# Editing a nanobody against a Bacillus metallophosphoesterase

The surface this nanobody covers is a set of strands with exposed hydrophobic and aromatic side chains, bordered by a loop and a helical patch. It belongs to a metallophosphoesterase from Bacillus sp. MUM 116, and the sequence may be just one domain of that protein. All structures and binding effects here are model predictions, not experimental findings.

Target sequence: MMIDPNQIFEQSKDVIVSNMGQEKVMLSIANGRYYNLGELGGDIWELLCEPKTINQLISELLEVYDVDRVQCEQQVSTFLRHLFEEQLIKFS

Starting nanobody: EVQLVESGGGLVQAGDSLRLSCTASGRLSSRAIAAWFRQAPGKEREFVSVIVVATGVSDYADSVRGRFSISADSAKNTVYLQMNSLKPEDTAVYYCAVLEIRPNKFGTRFSDFEHWGQGTQVTVSS

This is the structural model for those sequences.
């Protein structure tokens, strides 16, 4: 899936977040599910406390993680797709 | 293996309060999610409330929001459901359930809880 580089994403308001050590765990009553975002997914979620584009997310993550840019782009794209499909994030 | 026993159900009048308890036979994990479900005669089991045991973060079905309160006491291995302003439509068998939050799980259904109690009957007469 190609993500529009100008698309701004933001957190959905209908989820409950619990911090479990370095992991974020989310509860969605609407979906009837829980999600363990893990550490990377939790960091992406935290960055989306302010609406952001995918390129903004990648740039901020590369400041913290010592990883290849292409690898980071692929992981962020995949995770944003999962969050969007589950309605945990939305278009701004 | 964790076994769960509910208690505190009974017959009450509309407007009354009840407090349900769910006691685990073993130690509740610091990574546990606990929940209450209910099943009225002829209906599907439905979600009532959920709590992350370690943090106390909780949520409720809309039908009980503002009337019910979930809590956990890790020292007593017990999860509680305080039910206020009870209505006849709250009549059901109430079940507690527990699961352990696991890594690499994205979108696990609440109905897939690992451990379930036997249930306790709550009957609210008008």
């Amino acid at each position: 899936m190609m993500i529009d580089p100008n698309q701004i994403f933001e957190q959905s308001k209908d989820v409950i977040v619990s911090n479990m050590g370095q992991e974020k765990v989310m509860l969605s009553i609407a979906n009837g599910r829980y999600y363990n975002l893990g550490e990377l997914g939790g960091d992406i979620w935290e960055l989306l406390c302010e609406p952001k584009t995918i390129n903004q997310l990648i740039s901020e993550l590369l400041e913290v993680y010592d990883v290849d840019r292409v690898q980071c782009e692929q992981q962020v794209s995949t995770f944003l797709r999962h969050l969007f499909e589950e309605q945990l994030i939305k278009f701004s | 293996e964790v076994q769960l026993v509910e208690s505190g159900g009974g017959l009450v009048q509309a407007g009354d309060s009840l407090r349900l308890s769910c006691t685990a036979s073993g130690r509740l994990s610091s990574r546990a999610i606990a929940a209450w479900f209910r099943q009225a005669p002829g209906k599907e089991r439905e979600f009532v409330s959920v709590i992350v045991v370690a943090t106390g973060v909780s949520d409720y079905a809309d039908s009980v929001r503002g009337r019910f309160s979930i809590s956990a006491d890790s020292a007593k291995n017990t999860v509680y459901l305080q039910m206020n302003s009870l209505k006849p439509e709250d009549t059901a068998v109430y079940y507690c359930a527990v699961l352990e939050i696991r890594p690499n799980k994205f979108g696990t259904r609440f109905s897939d809880f690992e451990h379930w109690g036997q249930g306790t009957q709550v009957t609210v007469s008008s």

Numbering runs sequentially along each chain and follows no antibody scheme. Edits are always in the nanobody, and each mutant is compared with the baseline, the best design so far.

## Ala54 to Glu and Phe113 to Met

Ala54 in CDR2 only grazes the target's Met20, and Phe113 in CDR3 has no steady contact. With Glu and Met in their places, the mutant is predicted to bind better and becomes the baseline. Glu54 rests against Met20, probably through its longer carbon stem, while Met113 stays clear of the target. Neither edit can be credited alone.

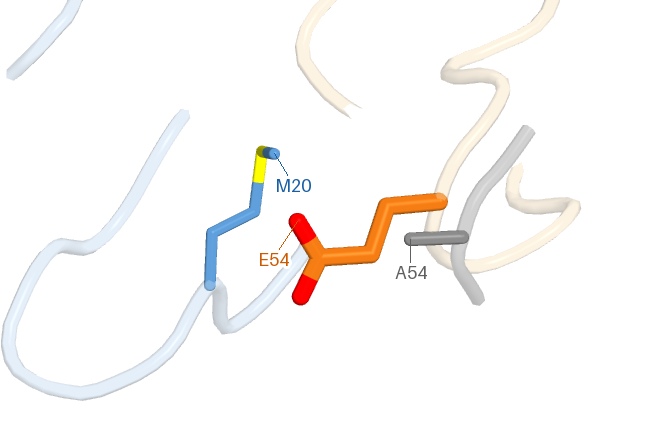
Ala54 to Glu beside Met20, with the old side chain gray, the new one orange and target residues blue. Throughout, dashed lines are the polar contacts of just the one model drawn; the discussion ignores those that don't recur across predictions.

## Gly107 to Met

The backbone of Gly107 in CDR3 hydrogen-bonds to the target's Arg33 and Tyr34. Methionine here is predicted to bind worse, so glycine stays. Met107 reaches the target's Arg33, Tyr35 and Glu86, but glycine's bonds vanish, as do backbone bonds from the nanobody's Arg102 and Lys105. The added packing apparently fails to repay that loss.

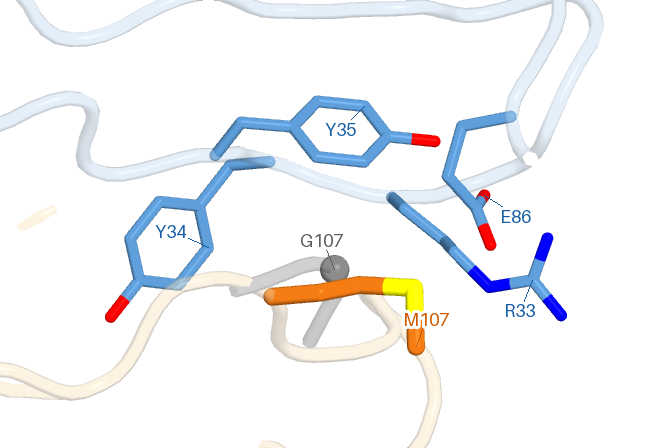
Gly107 to Met with target Arg33, Tyr34, Tyr35 and Glu86.

## Arg31 to Tyr

Arg31 in CDR1 lies against the target's Met20 and forms a salt bridge with Glu23. The tyrosine mutant is predicted to bind far worse and is dropped. Tyr31 finds no steady contact, and the nanobody's Val52 and Glu54 also leave Met20. This wider loosening may matter more than the missing charge.

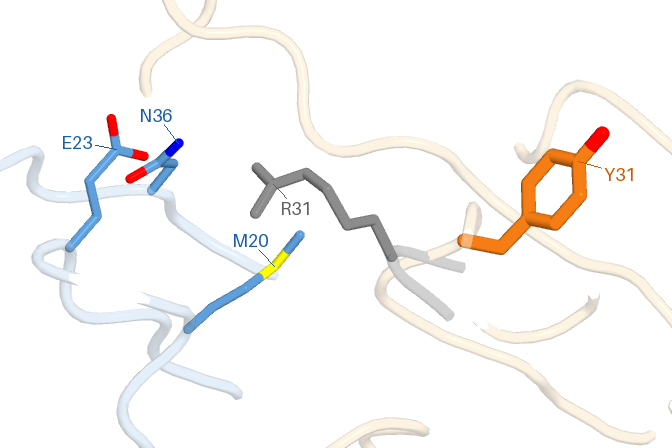
Arg31 to Tyr with target Met20, Glu23 and Asn36.

## Leu99 to Asp

Leu99 in CDR3 leans on the target's Tyr34. Aspartate gives better predicted binding and joins the baseline. It hydrogen-bonds to Tyr34, plausibly because a tyrosine offers a polar hydroxyl as well as a ring. The nanobody's Ile101 and Phe110 also gain contacts, although Glu54 slips off Met20.

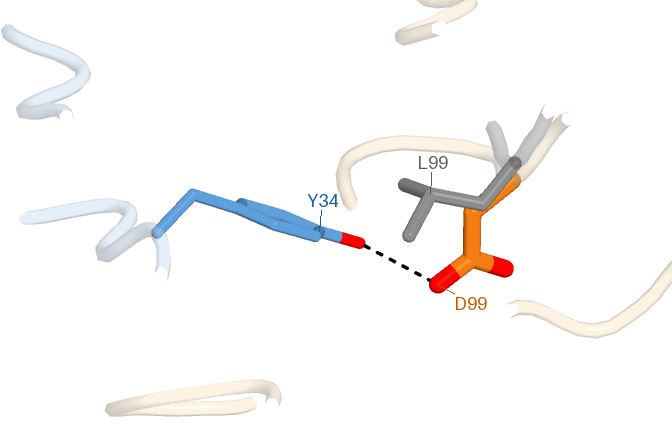
Leu99 to Asp beside target Tyr34.

## Arg31 to Phe and Arg109 to Asp

Arg31 meets the target's Met20 and Glu23, while Arg109 in CDR3 lies against the target's like-charged Arg33. Changing them to Phe and Asp leaves predicted binding about the same, and the baseline stands. Phe31 keeps Met20 but loses the salt bridge, and Asp109 forms one with Arg33. The effects could cancel, or both could be small.

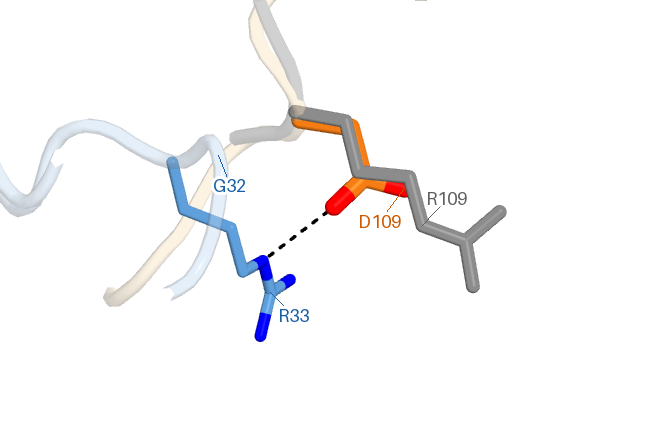
Arg109 to Asp with target Gly32 and Arg33.

## Val57 to Ile

Val57 in CDR2 touches the target's Ser18. The isoleucine mutant is predicted to bind about as well and is not kept. Ile57 makes the same contact, so its extra carbon seems to find nothing useful.

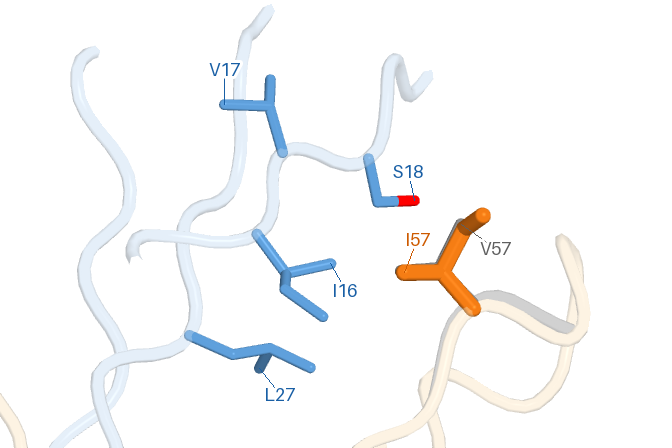
Val57 to Ile with target Ile16, Val17, Ser18 and Leu27.

## Val52 to Leu

Val52 in CDR2 sits against the target's Ser18 and Met20. Leucine makes little difference to predicted binding, so valine remains. Leu52 meets the target's Val25 and Leu27 instead, apparently trading one patch for an equivalent one.

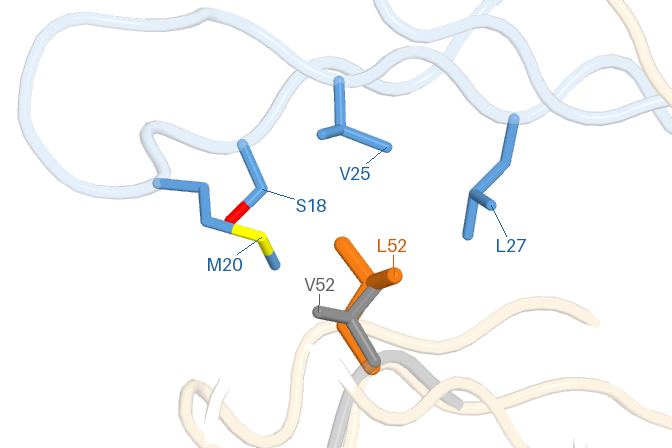
Val52 to Leu with target Ser18, Met20, Val25 and Leu27.

## Val52 to Ile and Asp59 to Leu

Val52 covers the target's Ser18 and Met20, and Asp59, also in CDR2, touches Ile16 and Ile29. With Ile and Leu here, predicted binding holds level and the baseline is unchanged. Ile52 shifts to Val25 and Leu27, and Leu59 adds Leu27. The nanobody's Phe110 gains Leu27 but loses Ser28 and Ile29, suggesting that packing is mostly redistributed.

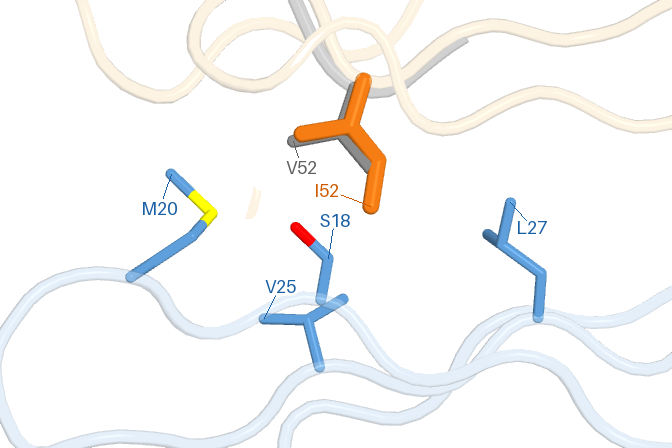
Val52 to Ile with target Ser18, Met20, Val25 and Leu27.

## Pro103 to Ser and Phe110 to Tyr

In CDR3, Pro103 just brushes the target's Asn36. Phe110 nestles among Ser28, Ile29, Gly32, Arg33 and Tyr34, with a backbone bond to Gly32. The Ser and Tyr mutant is predicted to bind much like the baseline and is set aside. Ser103 stays marginal. Tyr110 loses Ile29 but hydrogen-bonds to the backbone of Ser28 and Arg33, which may just offset the cost of taking its hydroxyl out of water.

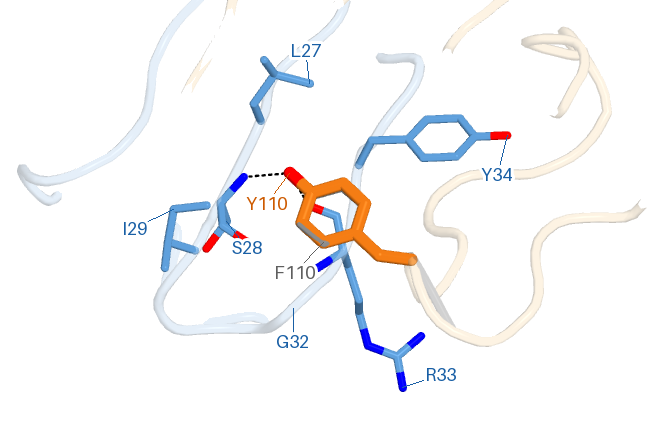
Phe110 to Tyr with target Leu27 to Ile29 and Gly32 to Tyr34.

## Pro103 to Leu and Phe110 to Ile

The same residues, one skimming the target's Asn36 and the other seated beside Tyr34, now become Leu and Ile. The pair is predicted to bind worse and is discarded. Leu103 remains peripheral, and Ile110 keeps only Gly32 and Arg33. The nanobody's Phe106 also loses the target's Tyr35, Leu37 and Phe79. Weaker anchoring of CDR3 is a likely cause, though either edit could be responsible.

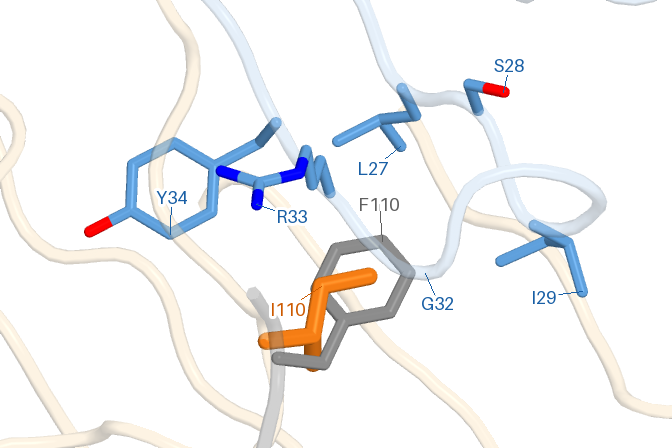
Phe110 to Ile with target Leu27 to Ile29 and Gly32 to Tyr34.

## Ser58 to Thr and Arg109 to Asp

Ser58 in CDR2 hardly reaches the target's Ile16 and Leu27, and Arg109 faces its Arg33. Thr and Asp bring no clear change in predicted binding, so neither is kept. Thr58 remains at the margin, and Asp109 again pairs with Arg33. The contacts do not explain why replacing repulsion with attraction achieves so little.

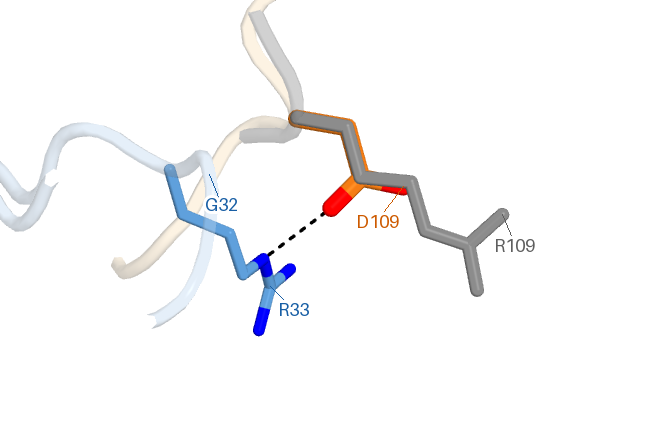
Arg109 to Asp near target Gly32 and Arg33.

## Thr55 to Ile and Phe110 to Leu

Thr55 in CDR2 hydrogen-bonds to the target's Ser18, and Phe110 sits between Ile29 and Tyr34. Predicted binding is about the same with Ile and Leu, and the baseline holds. Ile55 trades the bond for contact with Met20. Leu110 loses Ser28 and Ile29 but, unlike Ile110, keeps Tyr34. That contact may matter more than having a ring, although the accompanying edits blur the comparison.

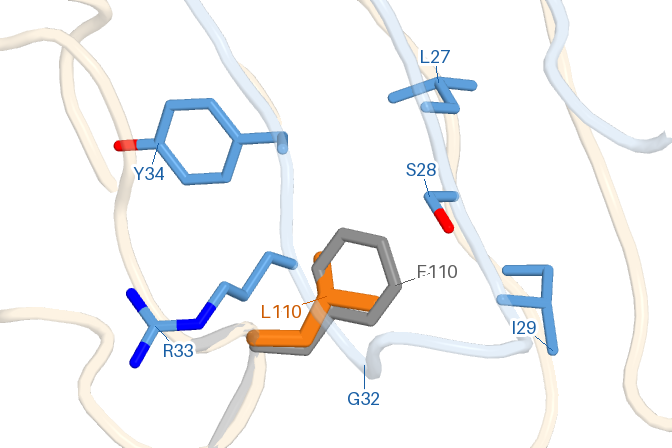
Phe110 to Leu with target Leu27 to Ile29 and Gly32 to Tyr34.

## Ile33 to Leu

The nanobody's Ile33, in CDR1, rests on the target's Tyr34. Leucine is predicted to bind comparably and is not adopted. It preserves the contact, suggesting that either branching pattern fits.

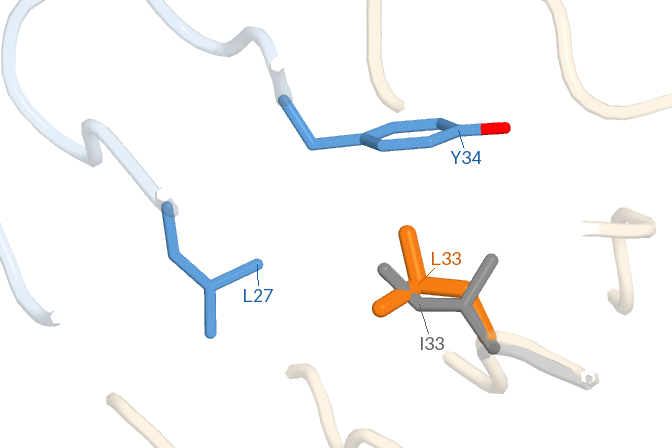
Ile33 to Leu with target Leu27 and Tyr34.

## Arg31 to Pro and Val52 to Asp

Both old residues touch the target's Met20, with Arg31 also bridging to Glu23 and Val52 meeting Ser18. The Pro and Asp mutant is level in predicted binding, leaving the baseline in place. Both new residues keep Met20, and Asp52 hydrogen-bonds to Ser18. The Glu23 bridge therefore looks replaceable, at least alongside a second edit.

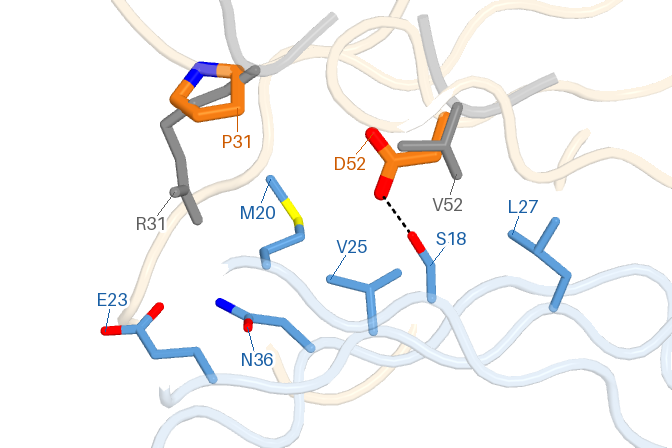
Val52 to Asp and Arg31 to Pro with target Ser18, Met20, Glu23, Val25, Leu27 and Asn36.

## Lys105 to Gln

Lys105 in CDR3 makes only glancing contact with the target's Asn36. Predicted binding scarcely moves with glutamine, so lysine stays. Gln105 forms a backbone bond with Asn36, perhaps offset by the nanobody's Phe106 losing Tyr35 and Glu86.

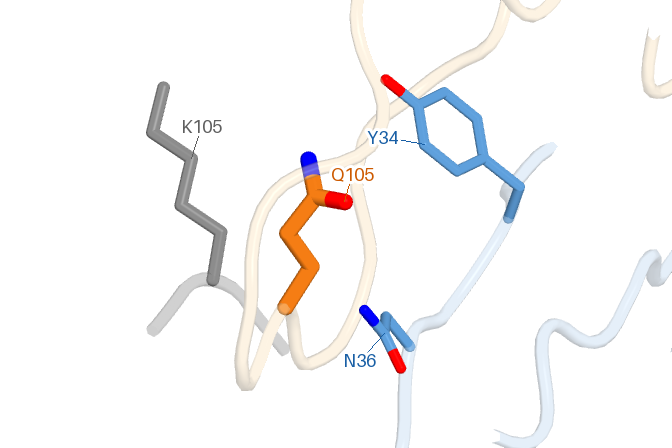
Lys105 to Gln with target Tyr34 and Asn36.

## Gly107 to Met with Asp99 present

In the current baseline, Gly107 only skims the target's Arg33, Tyr34 and Tyr35. This time methionine is predicted to bind better, and it is carried forward. Met107 again lies against Arg33, Tyr35 and Glu86, while CDR2 regains contacts with Leu27 and Met20. Glycine now has no steady backbone bonds to forfeit, which probably lets similar packing become a net gain. An edit's value can depend on the design that receives it.

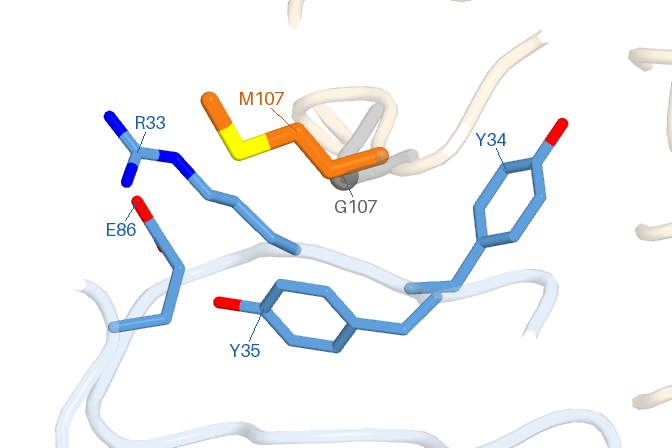
Gly107 to Met beside target Arg33, Tyr34, Tyr35 and Glu86.

## Phe106 to Pro

Phe106 in CDR3 sits against the target's Tyr35 and the helical Phe79, His82 and Leu83, with a backbone bond to Asn36. Worse binding is predicted for proline, so phenylalanine is retained. Pro106 keeps the bond but loses all that packing, implying that the large side chain anchors the loop.

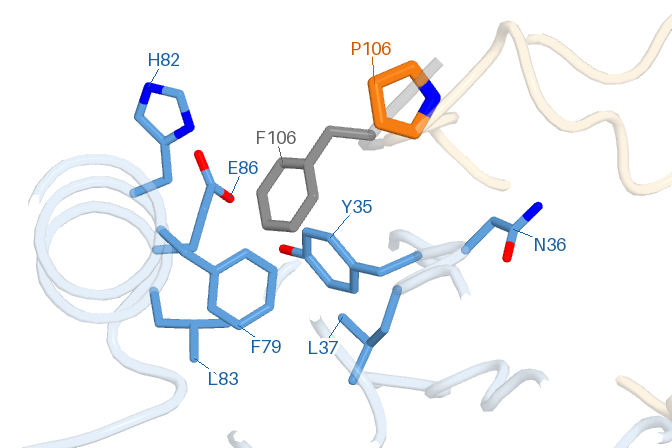
Phe106 to Pro with target Tyr35, Asn36, Leu37, Phe79, His82, Leu83 and Glu86.

## Ile101 to Trp

Ile101 in CDR3 fits among the target's Met20, Val25, Tyr34 and Asn36. The tryptophan mutant is predicted to bind worse and is dropped. Trp101 keeps these partners and hydrogen-bonds to Glu23, but the nanobody loses Arg31's salt bridge and Glu100's backbone bond to Tyr34. The bulky ring probably displaces its neighbors.

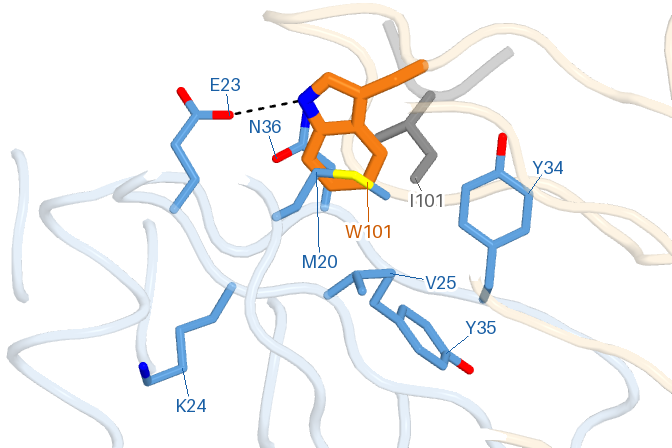
Ile101 to Trp with target Met20, Glu23, Val25, Tyr34 and Asn36.

## The resulting design

The best design combines Ala54 to Glu, Phe113 to Met, Leu99 to Asp and Gly107 to Met. It is predicted to bind far better than the starting nanobody, and its modelled interface is confident.

Final nanobody: EVQLVESGGGLVQAGDSLRLSCTASGRLSSRAIAAWFRQAPGKEREFVSVIVVETGVSDYADSVRGRFSISADSAKNTVYLQMNSLKPEDTAVYYCAVDEIRPNKFMTRFSDMEHWGQGTQVTVSS

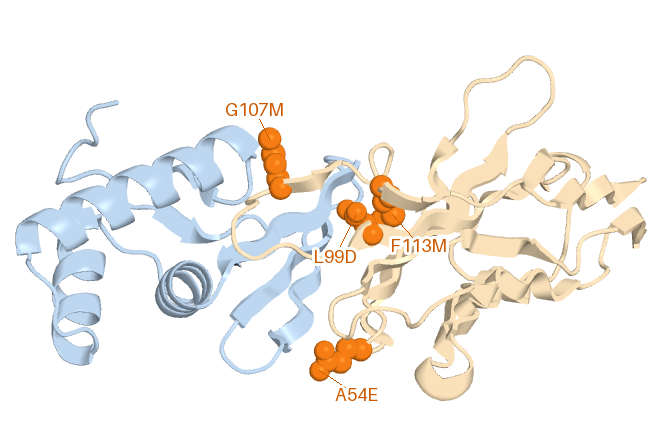
The final complex, with the target pale blue, the nanobody pale orange and the changed side chains as orange spheres.

## What this target wants from a binder

The predictions favor a CDR3 that hydrogen-bonds along the target's Gly32 to Asn36 stretch and is anchored by side chains. The target's Tyr34 is central, and it suits a hydrogen-bonding aspartate at nanobody position 99 better than leucine. Position 101 prefers compact isoleucine to tryptophan, and 106 favors a large ring against the helical patch. At 110, Phe, Tyr and Leu all keep contact with Tyr34 and appear acceptable. Methionine helps at 107, but only in the design that already has Asp99.

CDR1 and CDR2 cover the target's Ser18, Met20 and Leu27 and tolerate more variety, especially at position 52. Arginine serves well at 31, where the tolerated alternatives also keep contact with Met20.

The predictions argue against Tyr31, Trp101, Pro106 and the pairing of Leu103 with Ile110. They also show no clear reward for mutants that add a salt bridge to the target's Arg33. A new contact is worth having mainly when the surrounding interface stays well seated.